Engineer: The target is an integrase arm-type DNA-binding domain-containing protein from Halomonas: MSANNERRPLNQFNVRRLIDTEGWSEVWDTEVSGFHVRKTSKSASYRLSYRHPITHKRHTLTLGRADQIAFRDAKEAAAQTVSMLARQALSQQVEAVYNQCSATNQSS

The starting nanobody, numbered sequentially along its chain, is: EVQLVESGGGLVQAGGSLRLSCVASGITISSKLMAWYRQPPGNERDWVATIYGSSTSYADSVKGRFTVSRDNAKNTLYLQMNSLEPEDTATYYCWDFKHIIWGQGTLVTVSS

The two are predicted to dock like this:
Amino acid sequence: MSANNERRPLNQFNVRRLIDTEGWSEVWDTEVSGFHVRKTSKSASYRLSYRHPITHKRHTLTLGRADQIAFRDAKEAAAQTVSMLARQALSQQVEAVYNQCSATNQSS
Amino acid sequence: EVQLVESGGGLVQAGGSLRLSCVASGITISSKLMAWYRQPPGNERDWVATIYGSSTSYADSVKGRFTVSRDNAKNTLYLQMNSLEPEDTATYYCWDFKHIIWGQGTLVTVSS
């Protein structure tokens, strides 16, 4: 257990303070699910953790370094990805139901 | 049909250069955030570079040697790889955060 799993509404100011702070931490955004900043002793990166809608496995993607990509741009990209993942998950559930209905409606 | 197609990989000697290309099929690649990742043989996929608008970001292991760029008119993402090292051997993938798709990748082999 560690303070590295802290959750708070991220913004450009608290991310900048995190970048300037020594030490290791991970702070998860409360607004965009899975979006977080991972700080190591030398760098900080924006990351997005998600569950793949098809394989159901957990993945974590690095979006870029926090000192090279603006916070707003990283958060926007993360939000767009989360929205698309939700749409893909819903679309697969609808298709599965449709295929099941189509299979049961076939006559001999 | 929606696909990302990477190309430009091959066998190159250490110290050499390659330019990778990534073209989307069936979609218009956004000028938003895109990235390159690589998967060395028998290892997990690692982040390489990100581009968003005019902003770029690189993993420490490639900074100064690799350059990511985009040609919006051709809907193509590039990765210029210079001063290649054997540790750069991997299958390289481009990634579009808006459409959440992986391509089949392009193999880069760097011999000593």
């Amino acid at each position: 257990m560690s303070a590295n799993n802290e959750r708070r509404p991220l913004n450009q100011f608290n991310v900048r303070r995190l970048i300037d702070t020594e030490g290791w931490s991970e702070v998860w955004d409360t607004e965009v699910s899975g979006f977080h900043v991972r700080k190591t002793s030398k760098s900080a990166s924006y990351r997005l953790s998600y569950r793949h809608p098809i394989t159901h496995k957990r993945h974590t993607l690095t979006l870029g370094r926090a000192d090279q990509i603006a916070f707003r741009d990283a958060k926007e990209a993360a939000a767009q990805t989360v929205s698309m993942l939700a749409r893909q998950a819903l679309s697969q559930q609808v298709e599965a139901v449709y295929n099941q209905c189509s299979a049961t409606n076939q006559s001999s | 049909e929606v696909q990302l197609v990477e190309s430009g990989g091959g066998l190159v000697q250490a110290g050499g250069s390659l330019r990778l290309s990534c073209v989307a099929s069936g979609i218009t690649i956004s000028s938003k955030l895109m990235a390159w990742y690589r998967q060395p043989p028998g290892n997990e996929r690692d982040w390489v570079a990100t581009i968003y608008g005019s902003s770029t970001s690189y993993a420490d292991s490639v900074k100064g040697r690799f350059t990511v760029s985009r040609d919006n008119a051709k809907n193509t993402l590039y990765l210029q790889m210079n001063s290649l090292e054997p540790e750069d051997t991997a299958t390289y993938y481009c990634w579009d955060f808006k459409h959440i798709i992986w391509g089949q990748g392009t193999l880069v082999t760097v011999s000593s």

Analyst: All structures and binding changes here are computed predictions rather than measurements.

Engineer: In the binder's CDR2, Ser57 hydrogen-bonds to the target's Arg65 backbone and Gln68, and rests against Gln68 and Ile69. What does Ser57Asn do?

Analyst: It is predicted to diminish binding sharply, and no reliable binding arrangement emerges. Asparagine can also hydrogen-bond, but may be too large for this spot. The starting design remains the parent sequence.

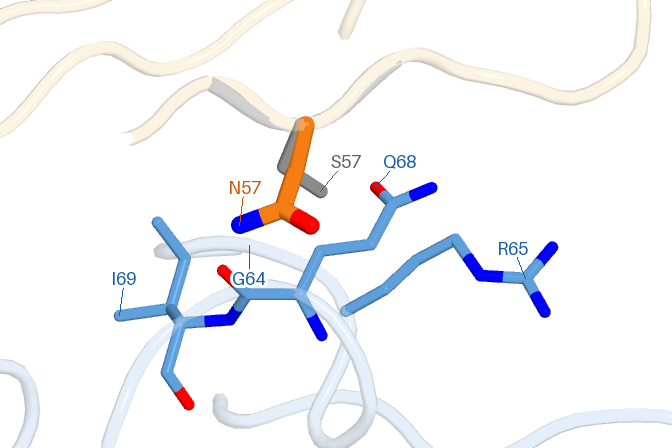
Ser57Asn overlaid on the parent's pose near target Arg65, Gln68 and Ile69, with the old side chain gray, the new one orange and target residues blue. Only one of the repeated predictions is pictured each time, with dashes for its possible hydrogen bonds; the text counts only contacts that most of the models share.

Engineer: What about Ser57Ala/Ile100Gly? The binder's Ile100, in CDR3, lies against the target helix at Thr81, Met84 and Leu85.

Analyst: This variant is expected to be a weaker binder. Ala57 keeps only its contact with target Gln68, Gly100 trades the helix packing for a backbone hydrogen bond to target Gln88, and the binder's Phe97 leaves target Leu61. Either mutation could contribute.

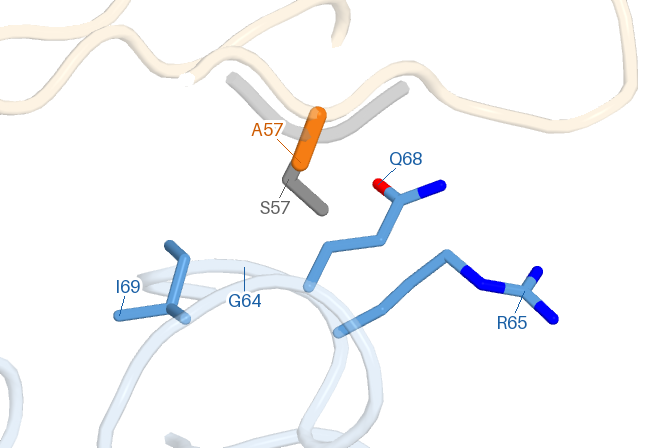
Ser57Ala beside target Arg65, Gln68 and Ile69.

Engineer: Lys98 in CDR3 only grazes the target's Met84. How does Lys98Phe fare?

Analyst: Predicted binding is essentially unchanged, so the parent sequence stays. The ring meets target Gln80, but that contact apparently adds little.

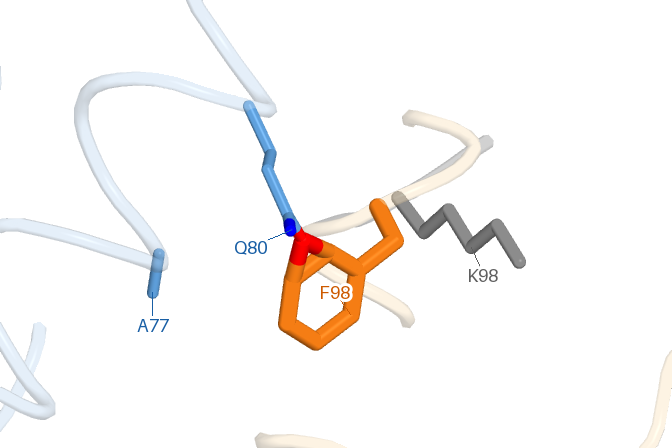
Lys98Phe near target Ala77 and Gln80.

Engineer: And Tyr52Phe/Ser57Tyr? Alongside Ser57 in CDR2, Tyr52 leans on the target's Asp73 and hydrogen-bonds to its Glu76.

Analyst: The pair is predicted to bind far more weakly, with no dependable placement on the target. Crowding at position 57 would fit the asparagine result, though this variant cannot separate the mutations.

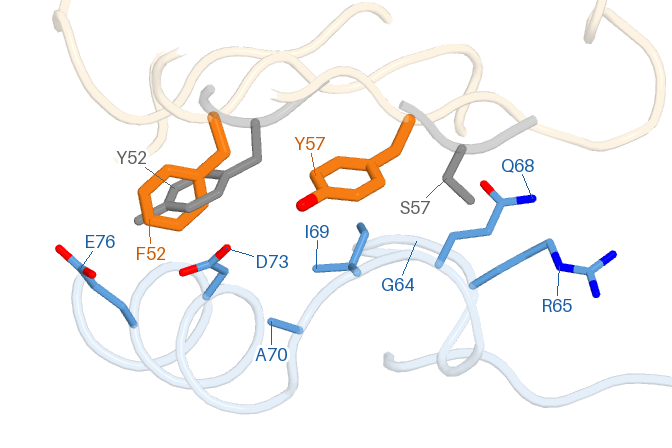
Tyr52Phe/Ser57Tyr near target Arg65, Gln68, Ile69, Asp73 and Glu76.

Engineer: What happens with Ser57Ala alone, removing the hydroxyl beside the target's Arg65 and Gln68?

Analyst: That is predicted to diminish binding. Alanine still touches target Gln68, but the hydrogen bonds and the Ile69 contact disappear. The site seems to need a hydroxyl as well as a small side chain.

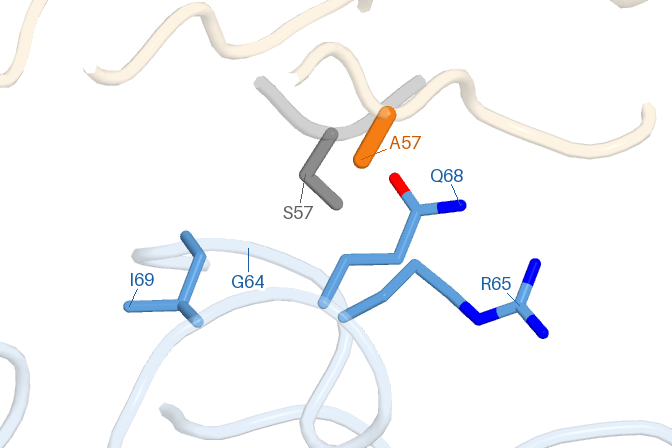
Ser57Ala with target Gly64, Arg65, Gln68 and Ile69.

Engineer: How about Ile100Gln, where isoleucine covers the target's Thr81, Met84 and Leu85?

Analyst: A weaker binder is expected. Glutamine retains only Leu85, and the binder's framework Trp102 loses touch with target Leu61. A polar amide probably suits this largely hydrophobic patch poorly.

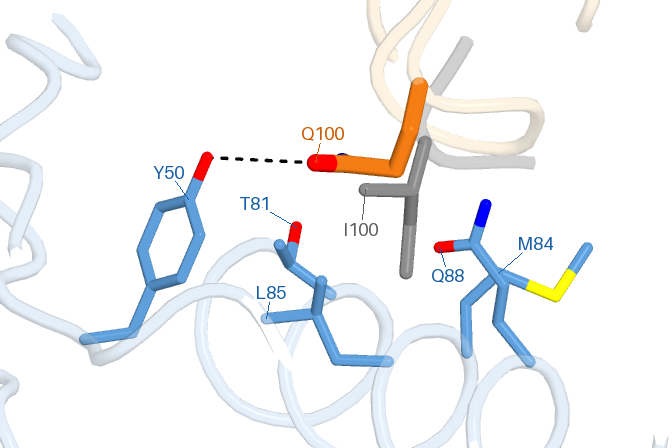
Ile100Gln near target Thr81, Met84 and Leu85.

Engineer: And the shorter Ile100Asn, against those same helix residues?

Analyst: It too is predicted to bind more weakly, and again only target Leu85 stays in contact. Together, the amides suggest that isoleucine's branched, nonpolar surface matters here.

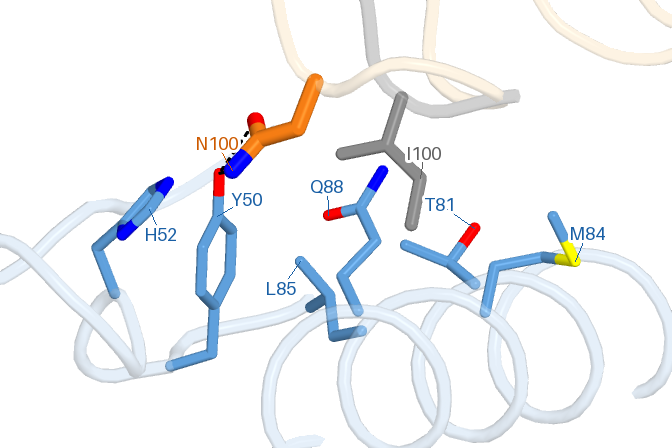
Ile100Asn facing target Thr81, Met84 and Leu85.

Engineer: What does Ser55Asp/Phe97Leu do? Ser55 in CDR2 brushes the target's Gln68 and Ile69. Phe97 in CDR3 sits against its strand residues Leu61 and Leu63, with a backbone hydrogen bond to Thr81.

Analyst: Predicted binding drops steeply, and the modelled complex is too uncertain to read contacts from. Leucine may fill the hydrophobic site less well than a ring, but the aspartate's share is unknown.

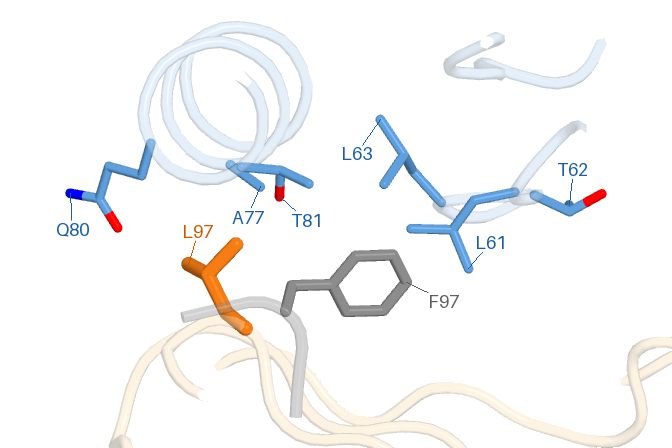
Phe97Leu near target Leu61, Leu63 and Thr81.

Engineer: What if Phe97Trp puts a larger ring against those target leucines?

Analyst: It is expected to bind about as well as the parent sequence, and is not carried forward. Tryptophan keeps target Leu61 and Leu63, reaches Leu48, and touches Thr81 without the backbone hydrogen bond. The gains and the loss may cancel.

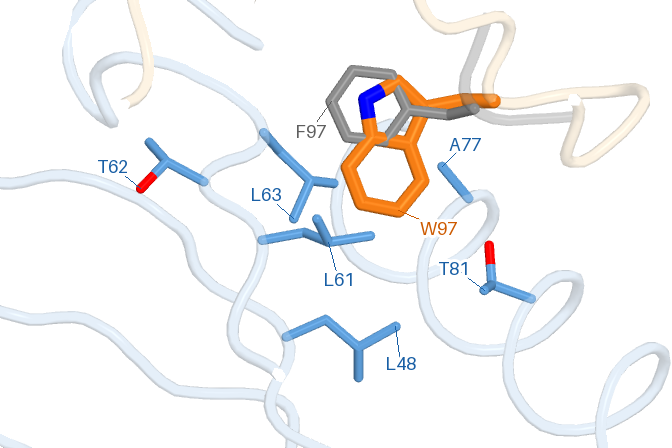
Phe97Trp among target Leu48, Leu61, Leu63 and Thr81.

Engineer: How does Tyr52Asn/Phe97Leu fare, replacing the rings at the target's Asp73 and at its Leu61 and Leu63?

Analyst: This is expected to be a much weaker binder, and its position on the target is unresolved. Losing aromatic surface in both places is a plausible cause. Phe97Leu recurs from an earlier large loss, but is not isolated in either variant.

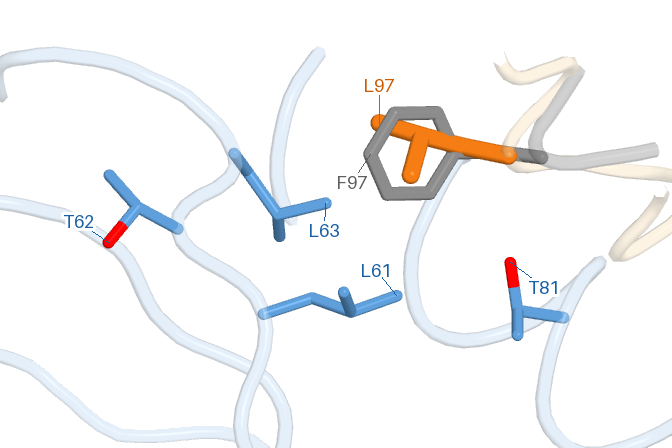
Phe97Leu overlaid on the parent's pose beside target Leu61, Leu63 and Thr81.

Engineer: And Ser57Thr/Phe97Asp, changing the serine by the target's Arg65 and Gln68 and the ring by its leucines?

Analyst: The combination is predicted to diminish binding greatly, leaving no trustworthy structure. Burying a carboxylate among leucines is usually costly, and threonine's extra methyl might crowd position 57. Either could be responsible.

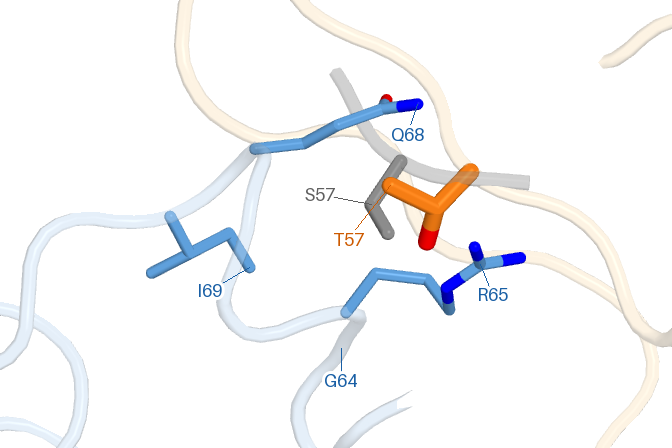
Ser57Thr beside target Arg65, Gln68 and Ile69.

Engineer: What about Tyr52Arg/Ser57Tyr? Tyr52 contacts the target's acidic Asp73 and Glu76, while Ser57 bonds to its Arg65 and Gln68.

Analyst: Much weaker binding is predicted, again without a convincing docked arrangement. Arginine could in principle pair with those acids, but possible crowding from Tyr57 prevents judging it separately.

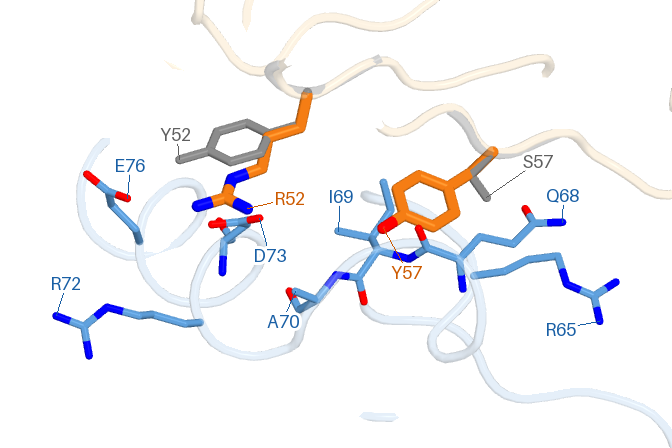
Tyr52Arg/Ser57Tyr overlaid on the parent's pose near target Arg65, Gln68, Asp73 and Glu76.

Engineer: What does Tyr52Phe/Lys98Asn do to the hydrogen bond with the target's Glu76 and the light touch on its Met84?

Analyst: Predicted binding hardly moves, and the parent sequence stands. Phe52 stays against target Asp73 without the Glu76 bond, while Asn98 skims target Gln80 and Met84. The tyrosine hydroxyl looks dispensable, which points to Ser57Tyr as the likelier problem in Tyr52Phe/Ser57Tyr.

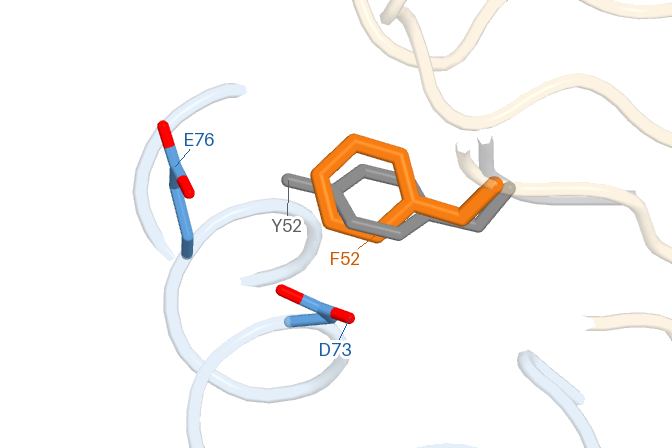
Tyr52Phe beside target Asp73 and Glu76.

Engineer: In CDR1, Leu33 touches Ala77 on the target helix. How does Leu33Phe fare?

Analyst: It is predicted to boost binding and becomes the parent sequence. The ring keeps Ala77 and adds target Ile69, Asp73 and Ala74, although the binder's Phe97 loses its contact with target Leu61. Phenylalanine probably fills space that leucine leaves open beside the small alanines.

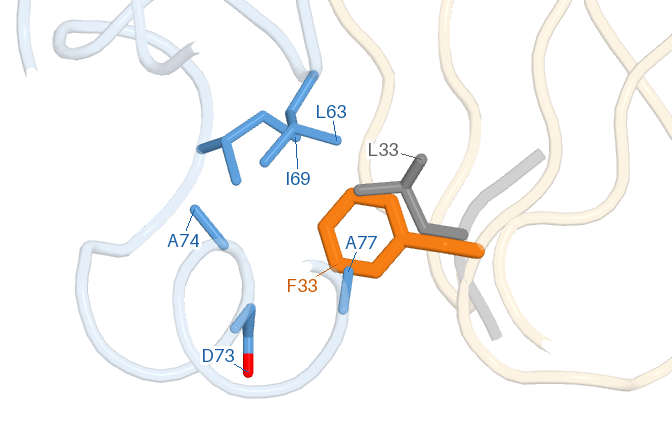
Leu33Phe among target Ile69, Asp73, Ala74 and Ala77.

Engineer: Thr50 in CDR2 lies against the target's Leu63 and hydrogen-bonds to its backbone. What does Thr50Val do on this new parent sequence?

Analyst: The variant is predicted to bind far more weakly and is set aside. Valine still touches Leu63, but the hydrogen bond is gone, and the binder's Phe33 loses target Ile69, Asp73 and Ala74. Since valine and threonine are similar in shape, the hydroxyl likely anchors the binder to the strand.

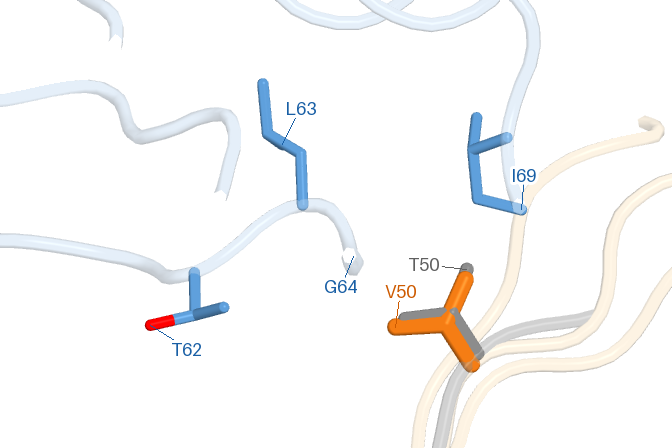
Thr50Val beside target Thr62, Leu63 and Gly64.

Engineer: And Lys32Asn/Ser55Asp? Lys32 in CDR1 rests against the target's Glu76 and forms a salt bridge with it, while Ser55 now just brushes its Ile69.

Analyst: This is expected to be a stronger binder, so both mutations are carried forward. Asn32 has no stable target contact, Asp55 sits near the like-charged target Asp73, and the binder's Lys98 now meets target Gln80. Those contacts do not readily explain the gain, and neither mutation can be credited alone. Asp55 is tolerated here, which adds suspicion to Phe97Leu in their earlier pairing.

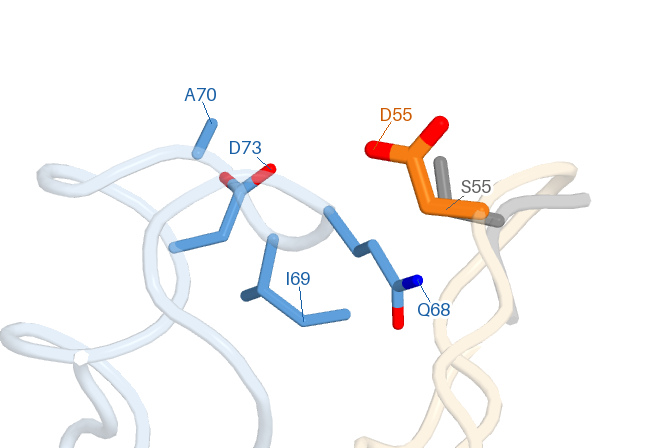
Ser55Asp near target Gln68, Ile69 and Asp73.

Engineer: Which design is best overall?

Analyst: Lys32Asn/Leu33Phe/Ser55Asp is predicted to bind far more tightly than the starting nanobody, with a confidently modelled interface. Its sequence is: EVQLVESGGGLVQAGGSLRLSCVASGITISSNFMAWYRQPPGNERDWVATIYGSDTSYADSVKGRFTVSRDNAKNTLYLQMNSLEPEDTATYYCWDFKHIIWGQGTLVTVSS

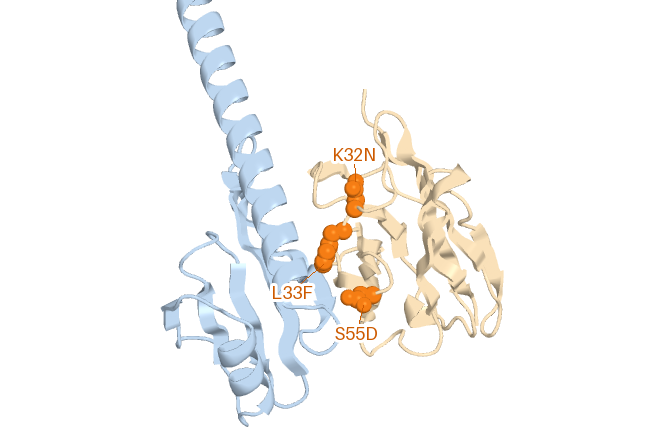
The final complex, with the target pale blue, the binder pale orange and the side chains that differ from the start as orange spheres.

Engineer: What does this target want from a binder?

Analyst: The predictions favor hydrophobic packing held in place by small hydroxyl side chains. On the binder, that means phenylalanine at 33 against the target's Leu63, Ile69 and helix from Asp73 to Ala77, and isoleucine at 100 against its Thr81, Met84 and Leu85. An aromatic ring appears to suit 97, beside target Leu61 and Leu63. Thr50 supplies a hydrogen bond to the target's Leu63 backbone, and Ser57 bonds to its Arg65 backbone and Gln68.

The binder's Tyr37, Trp47, Trp95 and Trp102 also cover the target strand, Tyr58 bonds through its backbone to target Gln68, and Asp60 pairs with target Arg65, though no variant tests them. Position 98 looks permissive, position 52 accepts phenylalanine in the context tried, and Asn32 and Asp55 are supported only as a pair.

The predictions argue against removing the hydroxyl at 50 or 57, enlarging 57, or putting a polar amide at 100. Less certainly, because those mutations always come with others, they also disfavor giving up the rings at 52 and 97.